Our target is a DUF5753 domain-containing protein from Deinococcus, possibly just one domain of it. The site spans several strands, their neighboring loops and a helix, mixing charged side chains with nonpolar and aromatic ones.

The target sequence: MGWRIFATAEIRDSHATLYLTPQQTVCLRAKAGEALLLDRAYATVEDAIMDAAVQPQLPQPLYDALLDAVERRSHAEAEELRWTPQWPDDS

We start from this antibody Fv: VH: QVQLLESGAVLARPGTSVKISCKASGFTSTYEFIHWVKQRPGQGLEWIGGNLSGDDVTMYDPKFQGRVTITADTSTSTVFMELSSLRSEDTAVYYCARLSKNTLAYWGQGTLVTVSS VL: DIQMTQSPSSLSASVGDRVTITCKASQDISGLLSWYQQKPEKAPKSLIYYADRLEDGVPSRFSGSGSGTDYTLTISSLQPEDFATYYCLQLWEVPFTFGGGTKVEIK

Structure prediction before any mutation:
């Protein structure tokens, strides 16, 4: 397994990258300009998203963009679930 | 808004190095998510490598391992790609591009590197 | 590494024709595929992202579809400005890999 860029998001001067290492560790890094907002490792993508959702230093639009990107990465599963309510507005 | 401007064409000899630049401009810093793509004359596109958020995480295609280094100067919003031990098959156009949402959304104009003895 | 098999490598078509270009990935890439158009001596231009979403300013005659390993770019009614080379790119796993390209030529 190689490195995977699972999702990226950018808004104004802030950006976030959710990536997987070859060892299957999930990493979430977010910056505003050069300032580090978050740099953490997790066991799963779900854990990373749940943690990001409660970080007050992450701009809401950045989190929303990150969540949309994550949902696109799970495209096949999202297509299976499109007949039931599952997400807020993700388009 | 976002514009990527690459440095000019290079004529180089085999065994030397070349360093090309990609300067980003726009309302935000765009030195993050810069990827490099090679295109040999008359041939297709080939991904070389790219930086992740935070300059210190850079990914490369193993085919270029040991010969390519991607760096950034955050004060000038410029990303550099250095290719060493040049050979004739390195003659190509080198594009920088910025990854945004699942695509390389913005492209530089390309830098022609010609390697000749 | 993920191999992207793009077909056909070239095709000849007339203005007004429907054109279909395919990319097949060697493993499931979950829709993390983009399509590009490149004209001679110019940089590629992004057309489609997330397999089926049009970039702003791209004409509606372009469409993308597919899932899993099989992806398709369709031009519903070919126009003179559409004669170009088209590439897919998988963004699922490093190294990111392009398809071999499809040259669309005037018949």

Numbering runs sequentially along each chain. Antibody residues carry VH or VL, and all others belong to the target. Every structure and binding effect here is computed, and none has been tested experimentally.

At the outset, VH lies against the strands around His15, Tyr19 and Arg29, while VL meets Gly2 through Ile5 and the helix at Arg72 and Arg73. We compare each mutant with the parent, meaning the best design so far.

We begin with the binder carrying VH D56W + VL E93S, which is predicted to underperform the parent. In the parent, VH Asp56 forms a salt bridge with Arg29, and VL Glu93 forms one with Arg4. Losing those charges may matter, but the mutant has no reliable modeled pose to tell us.

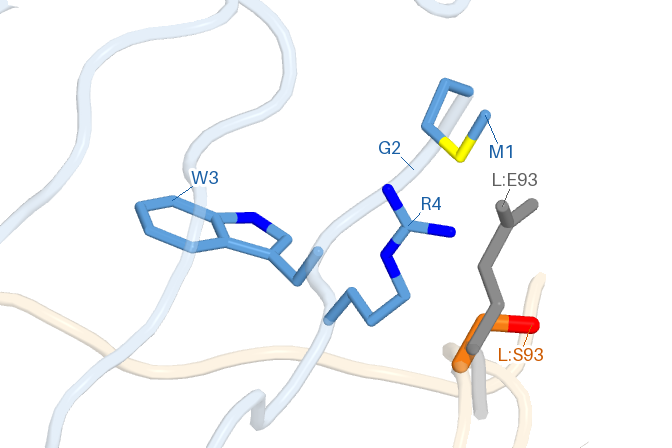
VL E93S near Met1, Gly2, Trp3 and Arg4, with the old side chain gray, the new one orange and target residues blue. Each close-up shows one of several predicted models, with close polar atoms joined by dashes; some don't hold up in repeat predictions, and the text doesn't count them.

Given VH L52I + VH K101N, we would expect improved binding. VH Ile52 keeps the leucine's contacts with Ile5 and Tyr19 and adds Thr17, while VH position 101 only grazes Thr8 before and after. Better packing could explain it, as could shedding a positive charge near an arginine-rich surface. This pair becomes the parent.

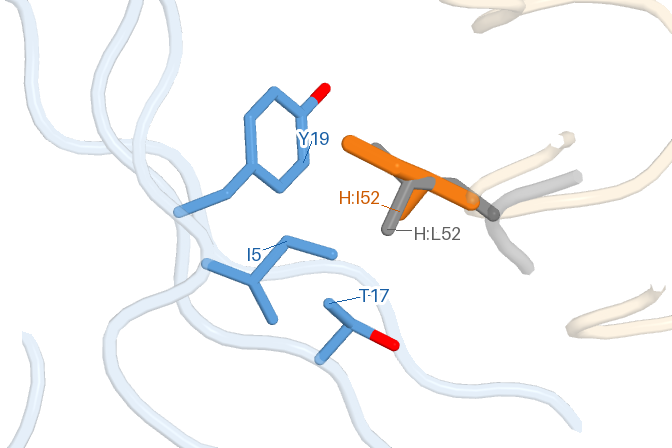
VH L52I beside Ile5, Thr17 and Tyr19.

My read on VH S29F + VH S100N is probably a large loss in affinity. VH Ser29 has no stable target contact in the parent, and VH Ser100 hydrogen-bonds to Glu10. Both replacements are larger, so crowding is conceivable, but without a trustworthy pose that is a guess.

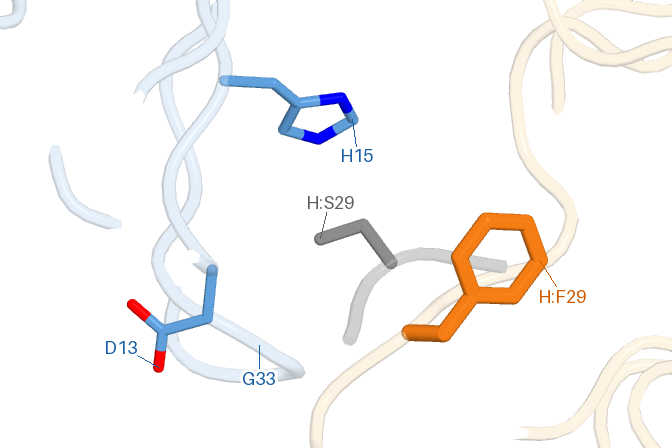
VH S29F near Asp13, His15 and Gly33.

VH E32D + VL L32V likely makes a tighter binder than the parent. The shorter VH Asp32 retains the salt bridge to Lys31 and the packing on His15, and adds a hydrogen bond to that histidine. VL Val32 rests on Arg73 as the leucine does. The new bond is a plausible contributor, and we keep both mutations.

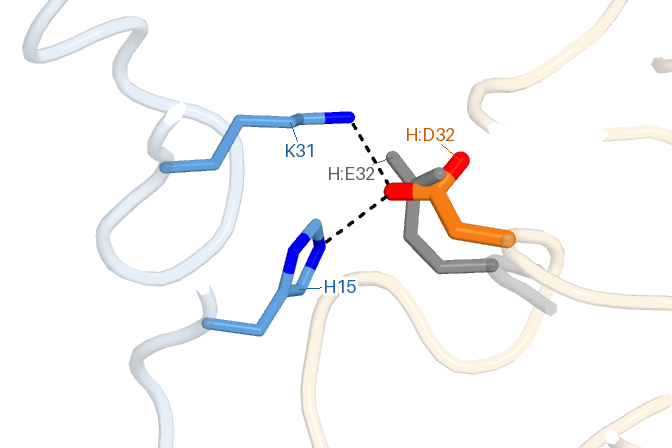
VH E32D with His15 and Lys31.

Against the parent, VH F33N + VH M59W likely loses on binding. VH Phe33 packs against His15 and Thr17, whereas asparagine offers just a hydrogen bond to Thr17. VH Trp59 covers Trp3 and Ile5, like the methionine. I suspect the lost nonpolar packing, which new backbone bonds to Thr8 apparently cannot offset.

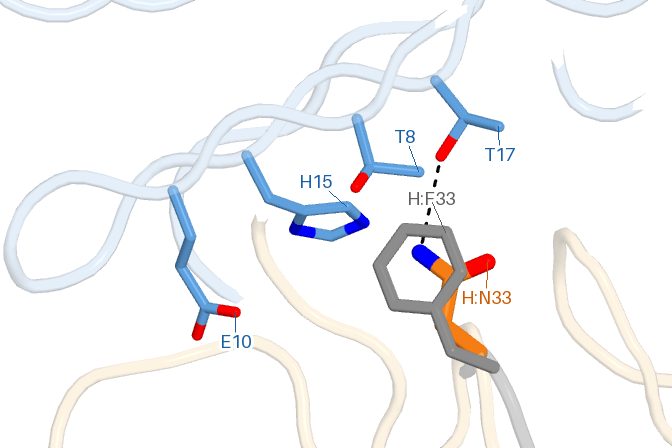
VH F33N among Thr8, Glu10, His15 and Thr17.

Under VL W92R + VL E93L, predicted affinity goes down. VL Trp92 lies against Arg4, Arg73 and Glu77. Arginine there gains salt bridges to Glu77 and Glu80, but brings positive charge close to Arg4 and Arg73, which may outweigh them. VL Leu93 still touches Arg4, without a complementary charge.

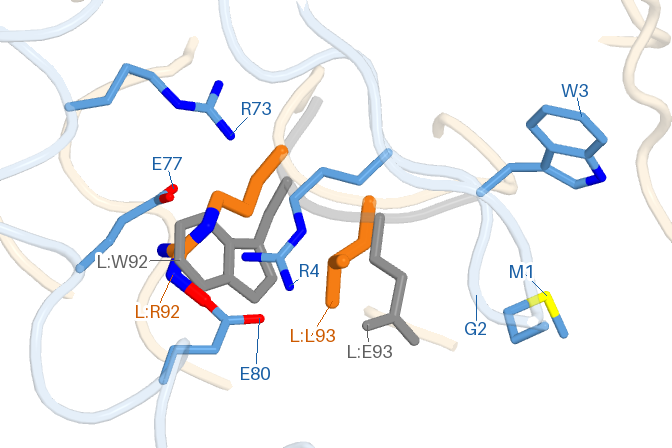
VL W92R + VL E93L near Arg4, Arg73, Glu77 and Glu80.

Now take the binder with VL W92Y, which outperforms the parent in the prediction. Tyrosine gives up the tryptophan's contacts with Arg73 and Glu77, but stays against Arg4 and adds a hydrogen bond to it. An uncharged ring with a hydroxyl seems well suited to this arginine, and we carry it forward.

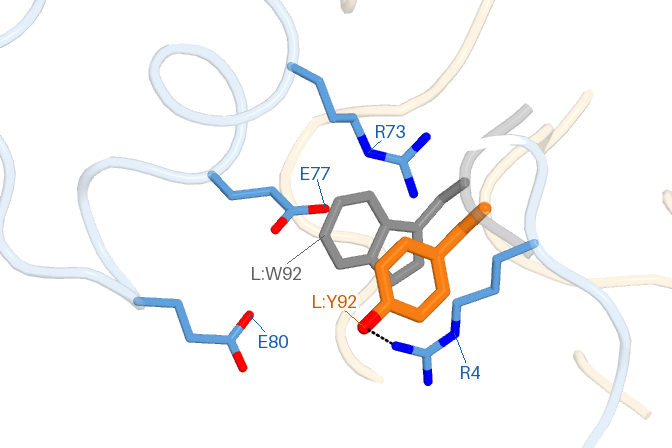
VL W92Y with Arg4, Arg73, Glu77 and Glu80.

With VH T58I + VH L99I + VL V94T, the model expects better binding. VH position 58 loses a glancing contact with Trp3, and VH position 99 eases away from Ile5. VL Thr94 preserves the valine's packing and backbone pairing with Trp3, while its hydroxyl adds a bond to that backbone. That is appealing chemistry, but nearby VH Ser53 also shifts its contacts, so credit is uncertain. All three stay.

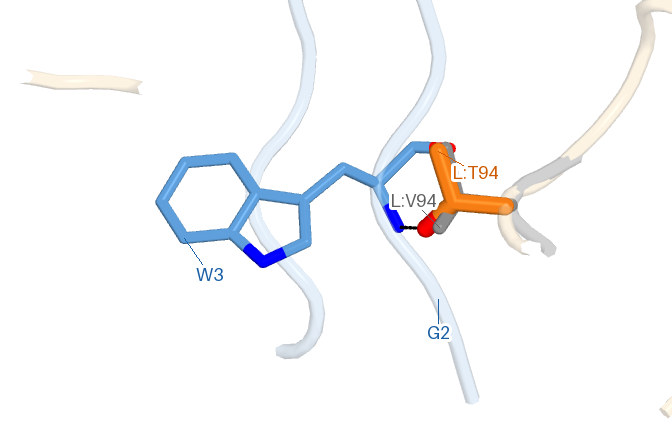
VL V94T beside Gly2 and Trp3.

For VH N101D + VL S30R, my read is a probable gain in affinity. VH Asn101, by now hydrogen-bonded to Arg72, becomes an aspartate that forms a salt bridge with it. VL Ser30 merely brushes the helix, whereas arginine reaches Glu77 for another salt bridge. Each supplies a charge opposite to its partner's, and this is our new parent.

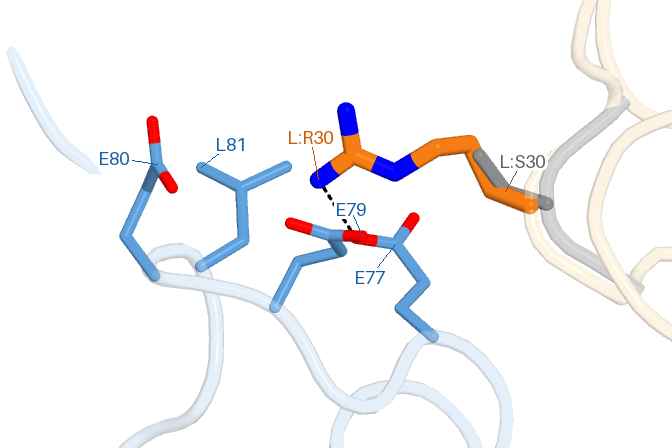
VL S30R near Glu77, Glu79, Glu80 and Leu81.

VH G54I + VL E93T likely leaves the binder neither tighter nor looser. VH Gly54 bonds to His15 through its backbone, while isoleucine instead packs across His15 to Thr17 and Arg29 to Lys31. VL Thr93 trades the Arg4 salt bridge for hydrogen bonds to the Gly2 and Trp3 backbone, and VH Asp56 loses its bridge to Arg29. Gains and losses may cancel, and the parent stands.

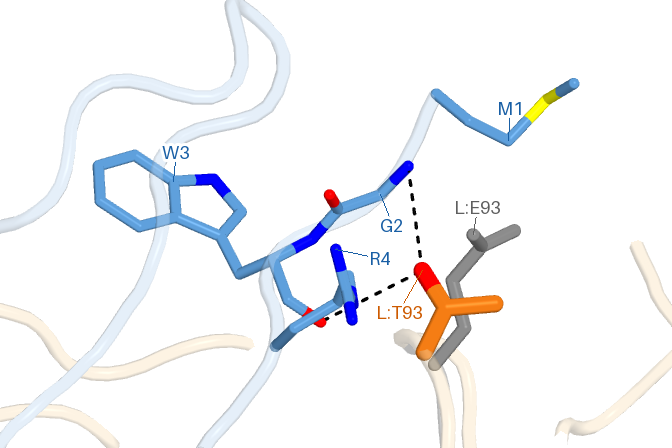
VL E93T alongside Met1, Gly2, Trp3 and Arg4.

Set against the parent, VH F33L likely ties on binding. Phenylalanine here contacts Thr8 and His15, and leucine holds on to Thr8 only. A sizable nonpolar side chain seems sufficient, with or without a ring. We retain the phenylalanine.

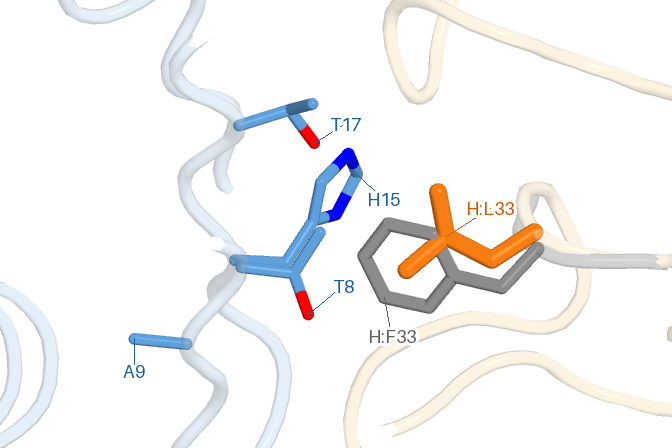
VH F33L among Thr8, Ala9, His15 and Thr17.

Under VL E93L + VL F96Y, computed affinity falls sharply. VL Leu93 keeps the packing along Met1, Gly2 and Arg4 but cannot form the salt bridge. VL Tyr96 scarcely reaches Ile5, on which the phenylalanine packs, perhaps because its hydroxyl is awkward there. Some VL packing on the helix also disappears, so we cannot blame a single change.

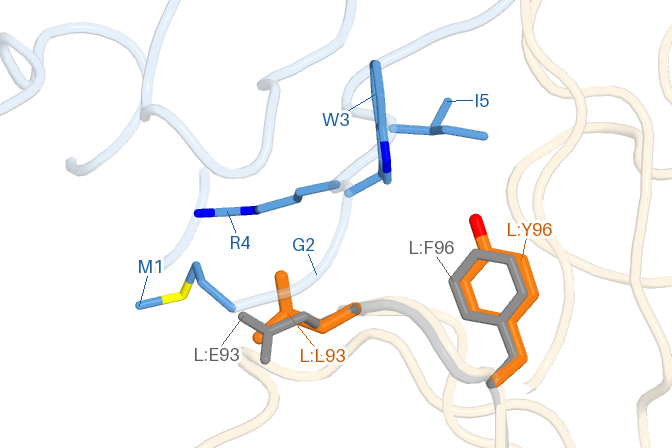
VL E93L + VL F96Y along Met1 through Ile5.

Here is the binder carrying VH D55N + VH D56S + VL Y50V, predicted to fall far short of the parent. Neutralizing the two aspartates removes the salt bridges from VH Asp55 to Arg29 and Lys31, and from VH Asp56 to Arg29. VL Val50 keeps Ala76 but lacks the tyrosine's reach to Arg72 and Arg73. Two separate basic patches lose partners, and either could be costly.

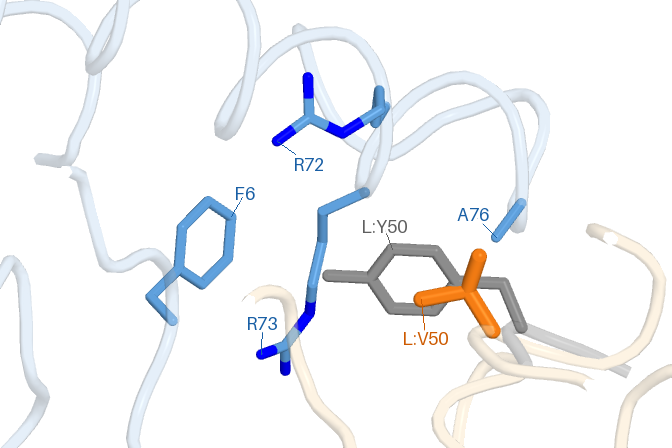
VL Y50V near Phe6, Arg72, Arg73 and Ala76.

Given VH F33T + VL E93W, we expect diminished binding. The small VH Thr33 leaves Thr8 and His15 and just skims Glu10. VL Trp93 covers the same residues as the glutamate, minus the salt bridge. The result fits a need for nonpolar bulk at VH position 33, though the missing charge could also explain it.

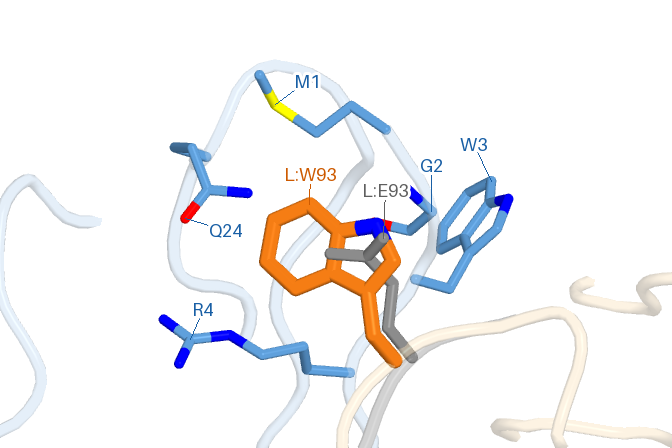
VL E93W with Met1 through Arg4, and Gln24.

I read VL E93S + VL T94A as a probable loss in affinity. VL Ser93 bonds to the Gly2 backbone and touches Arg4, but has no charge to pair with it. VL Ala94 keeps the backbone pairing and packing with Trp3 while losing the hydroxyl's bond. These polar contacts may be worth more than the packing that remains.

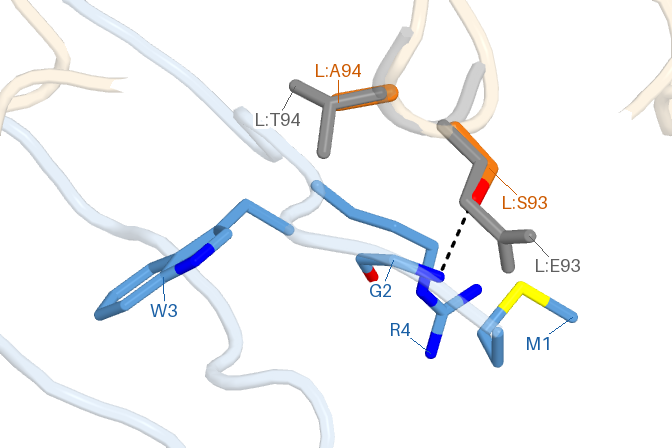
VL E93S + VL T94A beside Met1, Gly2, Trp3 and Arg4.

VH D101Q likely gives a looser binder than the parent. Glutamine still hydrogen-bonds to Arg72, but the aspartate's salt bridge is gone. Because this mutation stands alone, it is good evidence that the model prefers a negative charge here to a neutral amide.

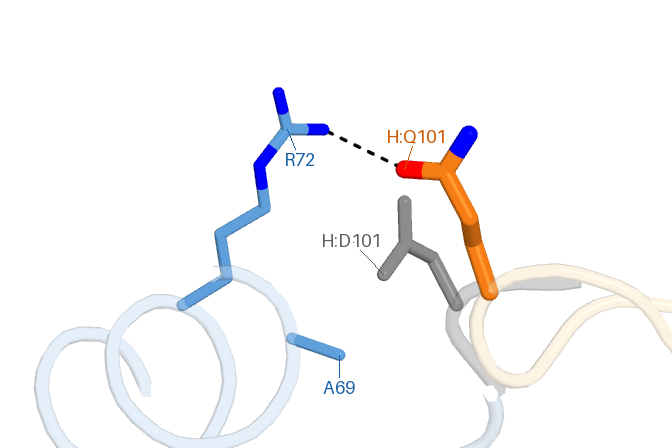
VH D101Q near Ala69 and Arg72.

Against the parent, VH S53D + VH D101M likely loses by a wide margin. VH Asp53 gains salt bridges to Arg29 and Lys31, but abandons the serine's backbone bond to Thr17 and its packing on Tyr19. VH Met101 only leans on Arg72. Besides losing that charge pair, the mutant may suffer from crowding another acid beside VH Asp55 and VH Asp56.

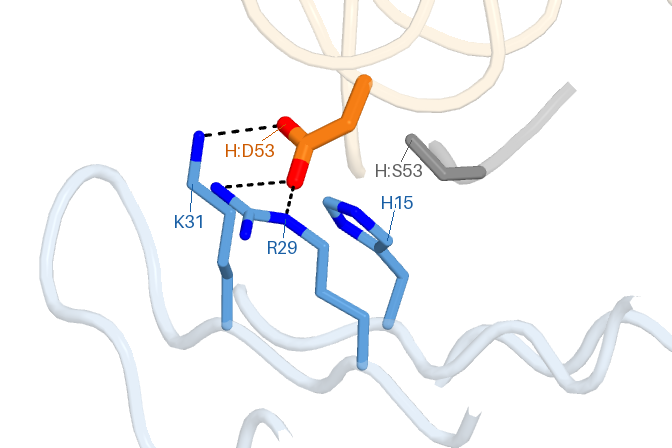
VH S53D near His15, Arg29 and Lys31, with the old binder laid onto the new pose.

Under VH S29G + VL R53K, predicted affinity holds steady. VH Ser29, which now hydrogen-bonds to Glu10 and packs on His15, gives way to a glycine that hardly contacts the target. VL Lys53 leaves the arginine's like-charge contact with Arg72 and pairs with Glu79. One change may offset the other, and we stay with the parent.

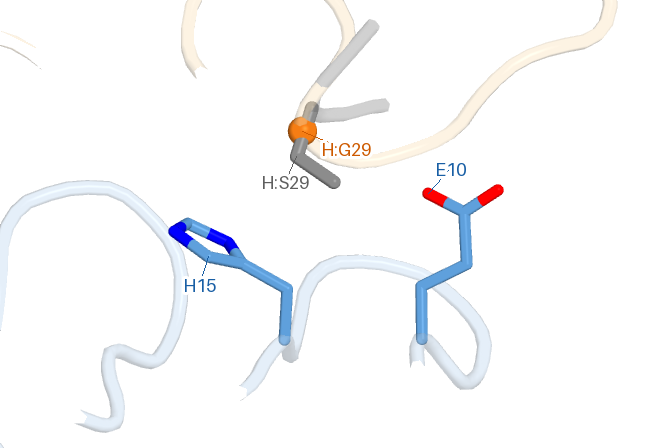
VH S29G beside Glu10 and His15.

The best design overall is therefore the parent established by VH N101D + VL S30R: VH: QVQLLESGAVLARPGTSVKISCKASGFTSTYDFIHWVKQRPGQGLEWIGGNISGDDVIMYDPKFQGRVTITADTSTSTVFMELSSLRSEDTAVYYCARISDNTLAYWGQGTLVTVSS VL: DIQMTQSPSSLSASVGDRVTITCKASQDIRGVLSWYQQKPEKAPKSLIYYADRLEDGVPSRFSGSGSGTDYTLTISSLQPEDFATYYCLQLYETPFTFGGGTKVEIK

Relative to the start, it carries VH E32D + L52I + T58I + L99I + K101D and VL S30R + L32V + W92Y + V94T. It is predicted to bind far better, with a confidently modeled interface.

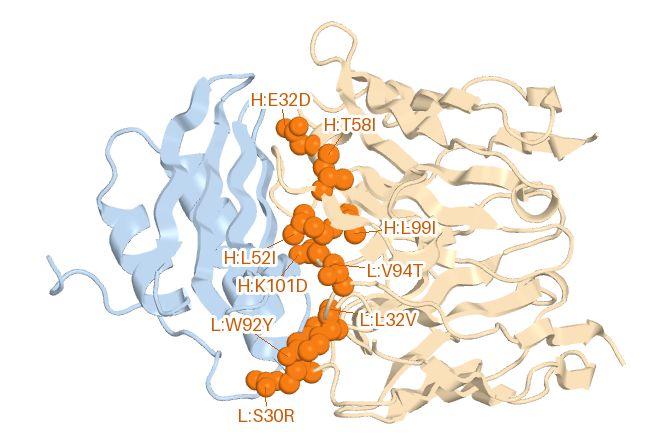
The final complex, with the target pale blue, the binder pale orange and side chains that differ from the start as orange spheres.

So what does this target want? The predictions favor well-placed complementary charges: aspartate at VH 101 for Arg72, aspartates at VH 55 and 56 for Arg29 and Lys31, and arginine at VL 30 for Glu77. Glutamate at VL 93 suits Arg4, although threonine ties in one combination.

They also favor side chains that pack and hydrogen-bond together: tyrosine at VL 92 on Arg4, threonine at VL 94 on Trp3, and aspartate at VH 32 on His15. Around these, the preferred packing comes from phenylalanine or leucine at VH 33 on Thr8, isoleucine at VH 52 and phenylalanine at VL 96 on Ile5, and tyrosine at VL 50 along the helix. The single mutations at VH 101, VL 92 and VH 33 give the clearest evidence, while the rest is inferred from combinations.

The predictions discourage neutralizing VH 101 and, more tentatively, stripping the acids from VH 55 and 56, putting small polar residues at VH 33, or enlarging VH 29 and 100 together. Be wary, too, of arginine at VL 92 or aspartate at VH 53, since a new salt bridge may not pay when it puts like charges side by side.